User: The target is a site-specific integrase from Betaproteobacteria, possibly just one domain of it, and the binder is an antibody Fv.

Target: MTPLRQQMVDAMQVRGLAVRTQQTYVDALARMAKYYGRSPAQLDAAQIEAYMLHLSKDLRRSFSTINQVSSASRFLFRHVLD

Starting Fv: VH: EVKLEESGGGLVQPGGSMKLSCAASGFNLSQVSIDWVRQSPEKGLEWVAEIKGKEKNNAIHYAESVKGRFTVSRDDSKSSVYLQMNSLRAEDTGIYYCSGPVGYYWGQGTLVTVSA VL: QVVLTQSPGIMSASPGEKVTITCSASSSVDSMYWFQQKPGTSPKLWIYSTSNLVSGVPARFRGSGSGTSYSLTISRMEAEDAATYYCQQQSSGPRTFGGGTKLEIK

A model of the two together, with the target as the first chain:
């Protein structure tokens, strides 16, 4: 487990997020990190937007899947990174 | 950062051939669709071809104007997409861009001039 | 294939003016994409899926429409907005672009 992943989990637990939601956010960020080959903490808004557009139009993923990336990214930047 | 870079353009006679390259960095190319788009004063922006990513079986589609003459391929180990252009015509003259995913990133373009 | 007709082909606007560029499709499409291009540079995705501004695009831009009728609106023209704008559909058959609208500052 990376330090960032642990910080993310700790922040979610302190805020009382459901275990399923925690796993969903961690998995969404991990897939995005694999797509770029770098930590989610190093991505900017344009890169996250491009990834969500890729999921939507290239891969035809559901709105729920895309929303998970958006929600996980907002949580990361608001509550873990500033 | 994500970067696309075209190369291989130049001057070629009608009936000739040319191969363009699109080098990608900053993302996992195997997962994305890449488009070739060209631009000329007469026609503006014109979609030429696409090659889809692995989850869509690397499917390839062509504009009618280039079908049978152009071939798209990808080499994910080199993070590159290629456009092989054969039987070139004056109307193929233009700046060729690679673009994706979904038009979000564009290279700088490479000029192809087909002239006698 | 779907033909996209942009109107006007060329226009000028003074700083502060409202600008509307239209894109008409020969048959219904699900959404419209807009690209901005300045001389000597590559096109940039400006608005995706009809109404979503790409990150970094000024809030004075707005995209709207449905079916066969779409538009890009600038609420208050600024000098940096002078460019050529292209619409594109990705919904039906081969992707197609409009002919472009060249927007100049007065």
């Amino acid at each position: 487990m990376t330090p960032l992943r642990q910080q993310m989990v700790d922040a979610m637990q302190v805020r009382g997020l459901a275990v399923r939601t925690q796993q969903t956010y961690v998995d969404a960020l991990a897939r995005m990190a694999k797509y770029y080959g770098r930590s989610p903490a190093q991505l900017d808004a344009a890169q996250i937007e491009a990834y969500m557009l890729h999921l939507s139009k290239d891969l035809r993923r559901s709105f729920s899947t895309i929303n998970q990336v958006s929600s996980a990214s907002r949580f990361l930047f608001r509550h873990v990174l500033d | 950062e994500v970067k696309l870079e075209e190369s291989g353009g130049g001057l070629v006679q009608p009936g000739g051939s040319m191969k363009l390259s699109c080098a990608a960095s900053g993302f996992n190319l195997s997962q994305v669709s890449i488009d070739w788009v060209r631009q000329s004063p007469e026609k503006g922006l014109e979609w030429v071809a696409e090659i889809k990513g692995k989850e869509k079986n690397n499917a390839i589609h062509y504009a009618e104007s280039v079908k049978g003459r152009f071939t798209v391929s990808r080499d994910d180990s080199k993070s590159s997409v290629y456009l092989q252009m054969n039987s070139l015509r004056a109307e193929d003259t233009g700046i060729y861009y690679c673009s994706g995913p979904v038009g979000y990133y564009w290279g700088q373009g490479t000029l192809v001039t087909v002239s006698a | 294939q779907v033909v996209l007709t942009q109107s006007p082909g060329i226009m000028s606007a003074s700083p502060g003016e409202k600008v509307t560029i239209t894109c008409s499709a020969s048959s219904s499409v699900d959404s419209m994409y807009w690209f901005q291009q300045k001389p000597g540079t590559s096109p940039k995705l400006w608005i995706y899926s009809t109404s979503n501004l790409v990150s970094g695009v000024p809030a004075r831009f707005r995209g709207s429409g449905s079916g066969t009728s779409y538009s890009l609106t600038i609420s208050r023209m600024e000098a940096e907005d002078a460019a050529t704008y292209y619409c594109q559909q990705q919904s039906s058959g081969p992707r197609t672009f409009g002919g472009g609208t060249k927007l100049e500052i007065k």

Where does it sit?

Advisor: On a mostly helical surface comprising target Tyr35, Tyr36 and the stretch from Ala45 to Arg61. Binder residues carry HC (heavy chain) or LC (light chain), numbered sequentially along each; unlabelled residues are the target's. All structures and outcomes here are computed, not measured.

User: What does HC Gln31Pro do?

Advisor: It ranks better and becomes the parent, the design to beat. In CDR-H1, glutamine rests on target Tyr35, whereas proline lies against His54 and may stiffen the loop. HC Lys56 loses its contact with Leu59.

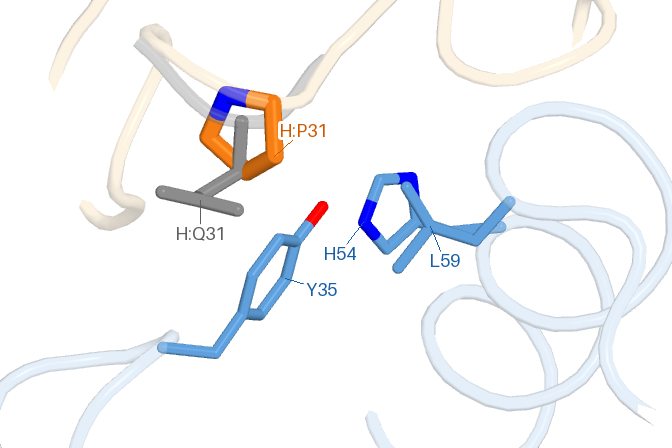
HC Gln31Pro near Tyr35 and His54, with the old side chain gray, the new orange and target residues blue. The close-ups each come from a single predicted structure, whose polar contacts are dashed; a bond that most other predictions lack is treated as absent in the text.

User: And HC Tyr104Lys?

Advisor: A large predicted loss. This CDR-H3 tyrosine covers target Ala46, Glu49, Ala50 and Leu53, hydrogen-bonding to Glu49 and the Ala46 backbone. Lysine yields no reliable pose, suggesting that a charge complementary to Glu49 cannot replace the ring.

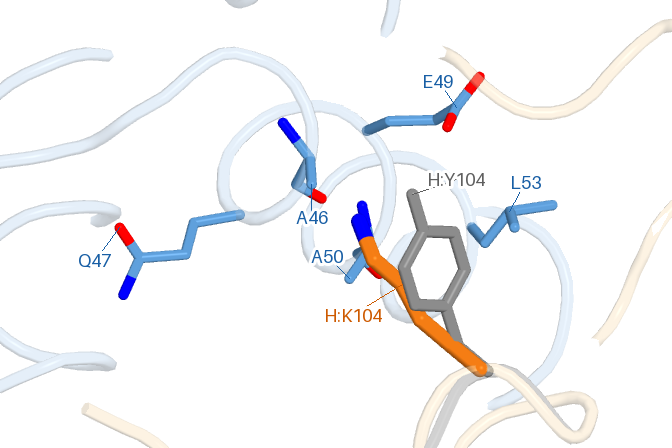
HC Tyr104Lys with target Ala46, Glu49, Ala50 and Leu53.

User: HC Gly26Arg with HC Tyr104Asn?

Advisor: The pair scores far below the parent, and its placement is uncertain. The glycine only grazes target Tyr36. Asparagine is probably too short to cover the tyrosine's patch, though the arginine may also hurt.

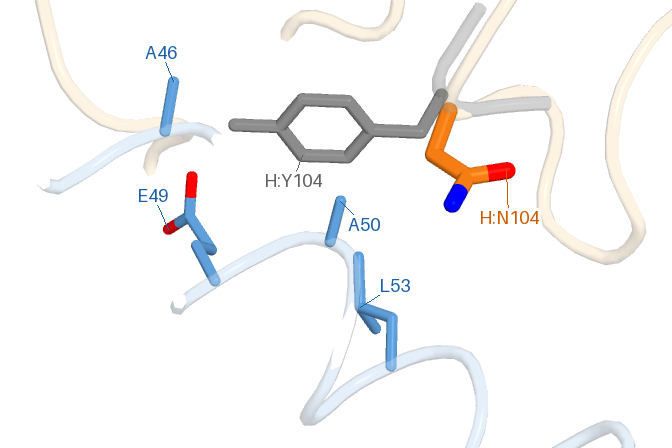
HC Tyr104Asn with target Ala46, Glu49 and Leu53.

User: What about HC Val32Thr, Lys56Asn and Pro101Glu?

Advisor: They rank far worse, without a dependable pose. In the parent, the valine meets target Tyr35 and His54, the proline meets His54, and the lysine skims Asp58 and Arg60. Burying glutamate could be costly, but no swap is isolated.

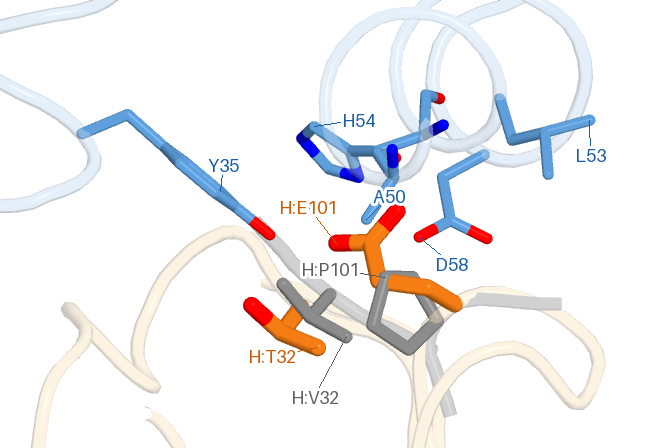
HC Pro101Glu and Val32Thr near target Tyr35 and His54.

User: LC Tyr33Gln?

Advisor: Predicted affinity is lower. Either side chain merely brushes target Lys57. LC Ser31 gains a hydrogen bond to that lysine, but HC Val2 loses Tyr36, and HC Phe27 and Asn28 stop packing against Tyr35, hinting at a shifted fit.

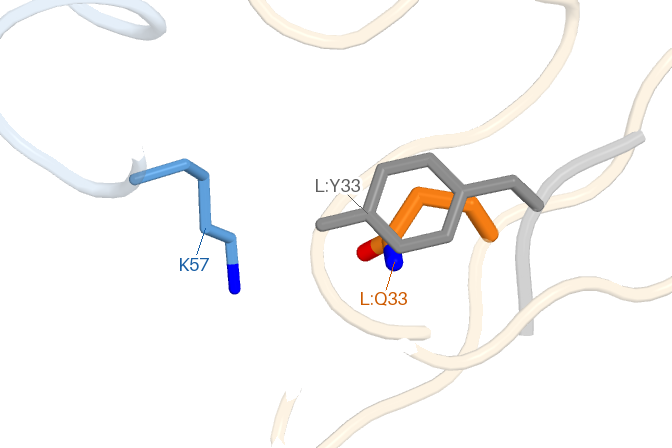
LC Tyr33Gln beside target Lys57.

User: How does HC Pro101Arg fare?

Advisor: It is predicted to be strongly deleterious, with no credible docking. Proline sits against target His54, where a long, charged side chain may be hard to accommodate.

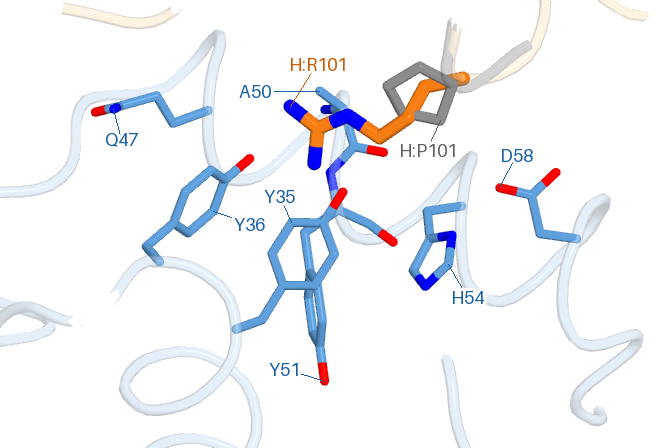
HC Pro101Arg among target Tyr35, Ala50 and His54.

User: HC Pro31Leu and Val102His, plus LC Arg95Tyr?

Advisor: This candidate ranks worse. Leucine trades target His54 for Lys34 and Tyr35. Histidine keeps valine's contacts with Leu53 and Lys57 and adds a hydrogen bond to Asp58, while LC position 95 stays clear of the target. Several losses may outweigh the additions: HC Glu55's salt bridge to Arg61, HC Ser33's bond to Asp58 and HC Pro101's contact with His54.

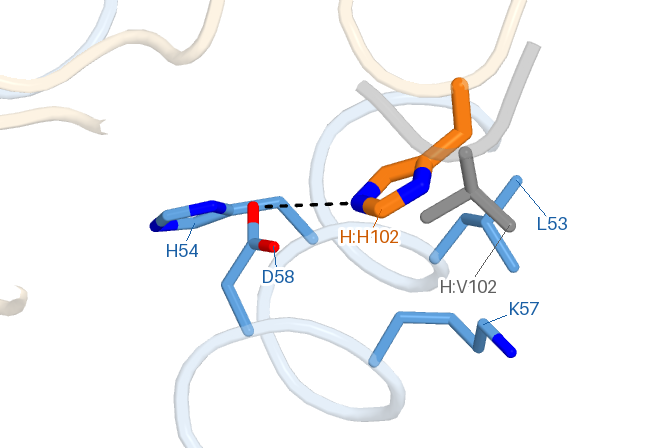
HC Val102His near target Leu53, Lys57 and Asp58.

User: HC Phe27Thr with LC Tyr48Asp?

Advisor: Predicted affinity is much lower, and no pose is trustworthy. The phenylalanine lies against target Tyr35 and Tyr36; the framework tyrosine touches Leu53 and hydrogen-bonds to Glu49. Both rings vanish, and aspartate might repel Glu49.

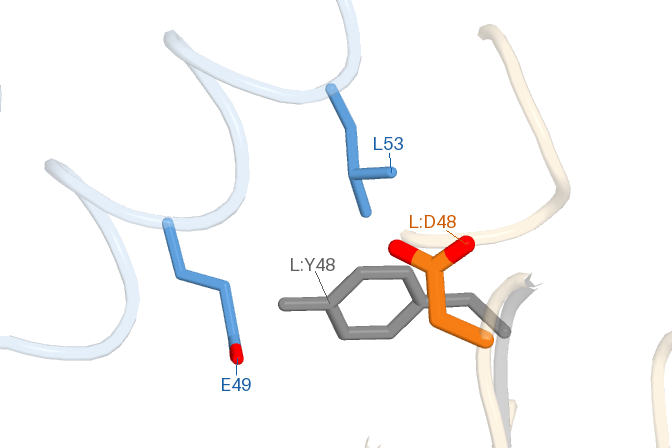
LC Tyr48Asp beside target Glu49 and Leu53.

User: HC Phe27Leu with HC Pro101Leu?

Advisor: These score far below the parent, leaving the pose unresolved. Leucine is hydrophobic, but may not reproduce phenylalanine's fit against the two target tyrosines or proline's against His54. Either swap could be responsible.

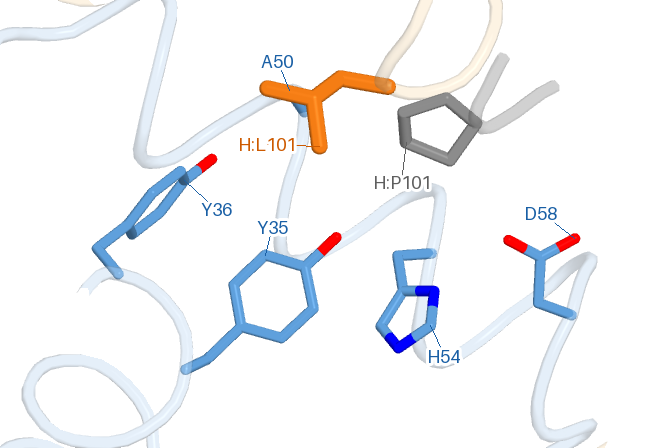
HC Pro101Leu near target Tyr35, Ala50 and His54.

User: HC Tyr104His?

Advisor: It ranks far worse, with no convincing placement. Histidine is aromatic but shorter, so it probably cannot both cover the patch from target Ala46 to Leu53 and reach Glu49.

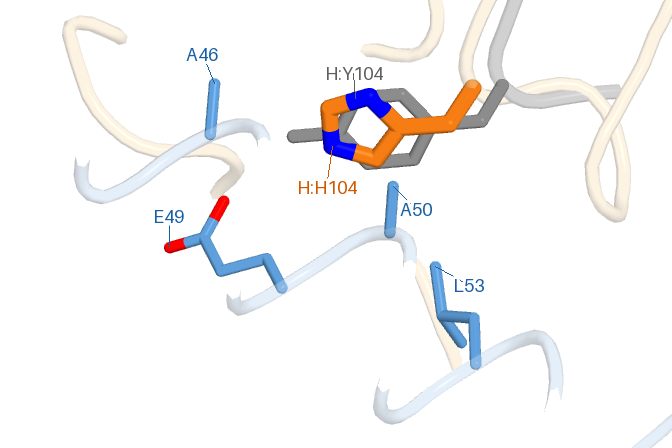
HC Tyr104His with target Ala46, Glu49 and Leu53.

User: HC Lys56Asp with HC Val102Ala?

Advisor: A predicted gain, making this the new parent. In CDR-H2, lysine hardly reaches target Asp58 and Arg60, whereas aspartate forms a salt bridge with Arg60. Alanine retains valine's contacts with Leu53 and Lys57. LC Gln90 now meets Lys57, though HC Lys52 comes near the like-charged Arg60. The charge reversal plausibly helps, but the swaps share the credit.

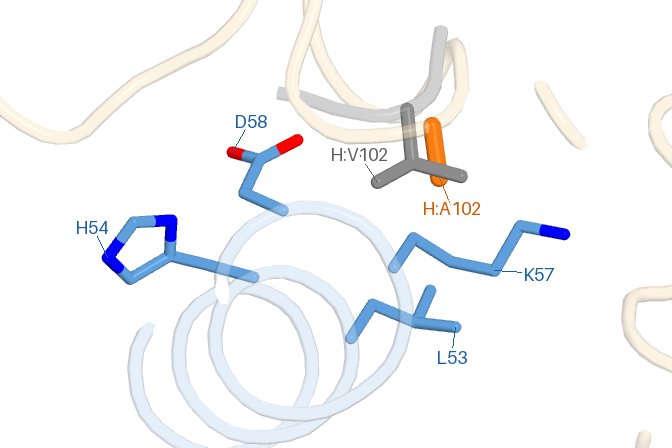
HC Val102Ala near target Leu53 and Lys57.

User: LC Tyr33Glu?

Advisor: It scores below the parent. Glutamate replaces faint contacts with target Leu53 and Lys57 by a salt bridge to Lys57, but LC Gln90 loses its contact there. Since glutamine also ranks worse, the ring may support the surrounding loops.

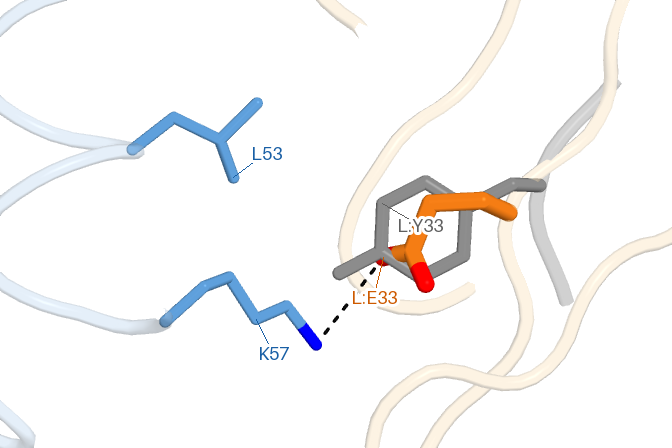
LC Tyr33Glu beside target Leu53 and Lys57.

User: HC Pro101Leu with LC Ser31Asp?

Advisor: The combination is predicted to be deleterious. Leucine adds target Ala50 to proline's His54 contact, and LC Gln90 gains a hydrogen bond to Lys57. Neither serine nor aspartate steadily touches the target. These contacts don't explain the drop.

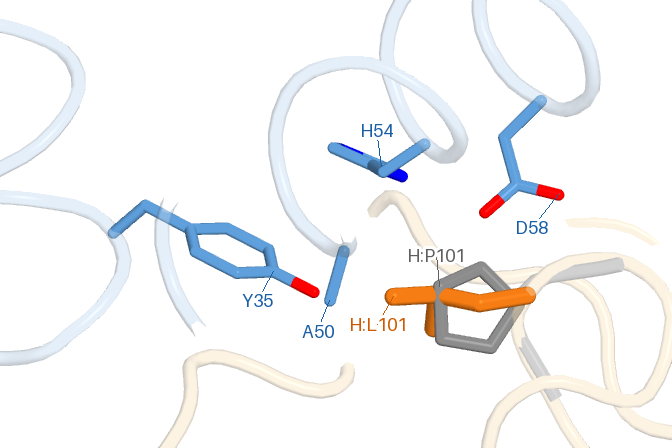
HC Pro101Leu near target Ala50 and His54.

User: And HC Pro101Leu alone?

Advisor: Predicted affinity is far lower. Both side chains rest on target His54, so the contacts offer no explanation. Proline may hold CDR-H3 in a shape that suits this parent.

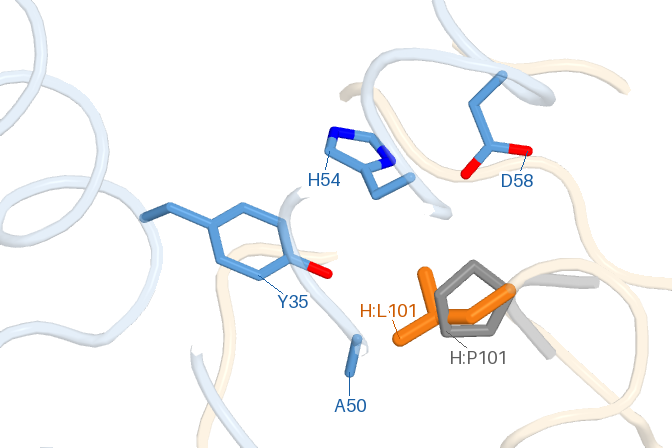
HC Pro101Leu with target Tyr35, His54 and Asp58.

User: HC Tyr104Phe with LC Tyr48Asp and Ser55Ala?

Advisor: A large predicted loss, with no settled pose. All three original residues hydrogen-bond to target Glu49, the serine through its backbone. Removing both tyrosine hydroxyls and adding a nearby acid probably leaves Glu49 poorly partnered, though phenylalanine cannot be judged separately.

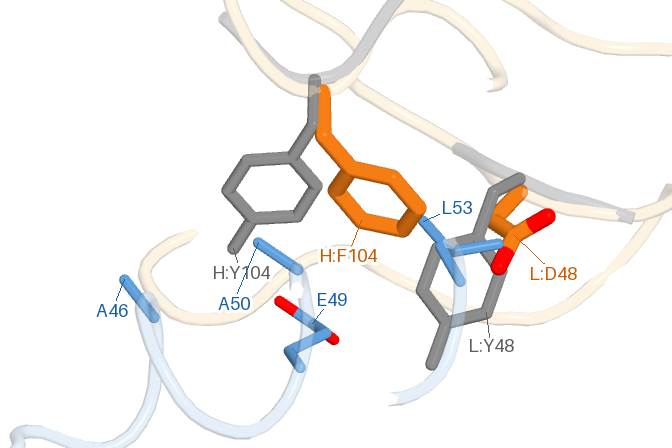
HC Tyr104Phe and LC Tyr48Asp around target Glu49 and Leu53.

User: HC Val32Thr, Lys52Arg and Pro101Leu?

Advisor: This candidate ranks better and becomes the parent. Threonine turns valine's packing on target Tyr35 into a hydrogen bond. Arginine, though still near Arg60, bonds to the backbone of Lys57 and Asp58. Leucine extends from His54 to Tyr35 and Ala50, and LC Gln90 gains a backbone hydrogen bond with Lys57. Meanwhile, HC Tyr104 loses its Ala46 bond and LC Tyr48 leaves Glu49. Leucine is deleterious alone, so its partners apparently accommodate or outweigh it.

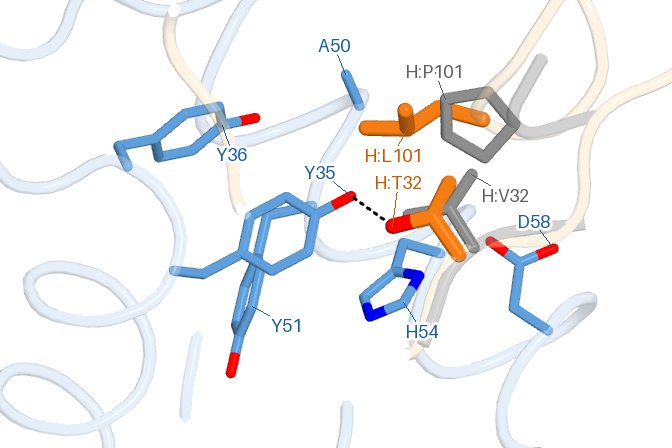
HC Pro101Leu and Val32Thr among target Tyr35, Ala50 and His54.

User: LC Asp30Asn with LC Arg95Tyr?

Advisor: They are predicted to be about neutral, so the parent stays. Neither position steadily contacts the target before or after, although HC Ala102 slips off Lys57.

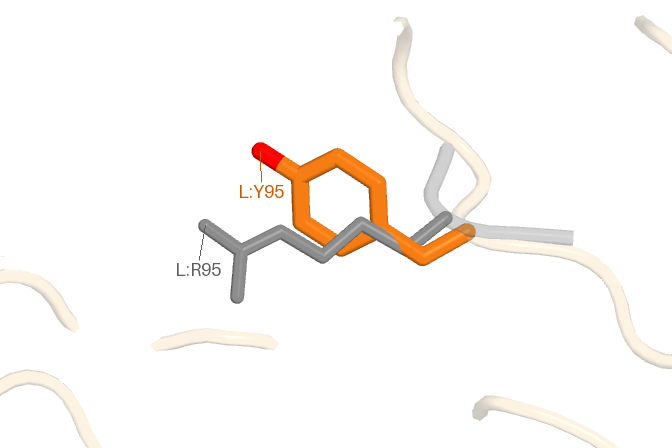
LC Arg95Tyr, with no target residue close enough to draw.

User: Which design comes out best?

Advisor: The one carrying HC Gln31Pro, Val32Thr, Lys52Arg, Lys56Asp, Pro101Leu and Val102Ala. It ranks far above the start, with a confidently predicted interface.

Final Fv: VH: EVKLEESGGGLVQPGGSMKLSCAASGFNLSPTSIDWVRQSPEKGLEWVAEIRGKEDNNAIHYAESVKGRFTVSRDDSKSSVYLQMNSLRAEDTGIYYCSGLAGYYWGQGTLVTVSA VL: QVVLTQSPGIMSASPGEKVTITCSASSSVDSMYWFQQKPGTSPKLWIYSTSNLVSGVPARFRGSGSGTSYSLTISRMEAEDAATYYCQQQSSGPRTFGGGTKLEIK

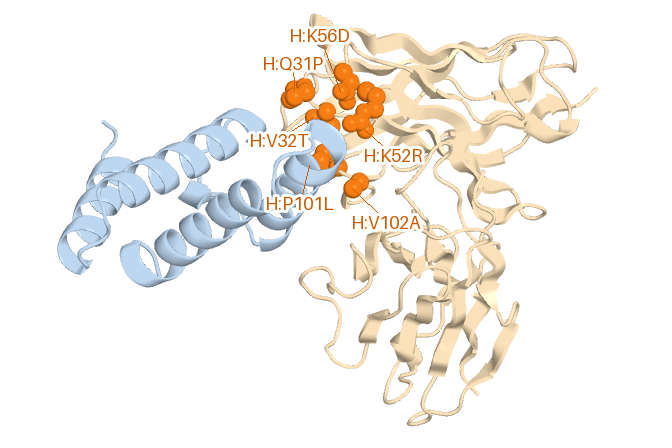
The final complex, with the target pale blue, the binder pale orange and side chains differing from the start as orange spheres.

User: What does this target want from a binder?

Advisor: The predictions favor tyrosine at HC 104, covering target Ala46, Ala50 and Leu53 while bonding to Glu49. They also support keeping HC Phe27 against Tyr35 and Tyr36, and LC Tyr48 against Leu53, though those are changed only in combinations.

Around Tyr35 and His54, they favor proline at HC 31 and a nonpolar residue at HC 101: proline, or leucine when accompanied by HC Thr32 and Arg52, which add hydrogen bonds. A small HC Ala102 suffices against Leu53 and Lys57, and acidic HC Glu55 and Asp56 complement Arg61 and Arg60.

The predictions disfavor replacing HC Tyr104, putting a charge at HC 101, and exchanging LC Tyr33 for glutamine or glutamate, even when a salt bridge results.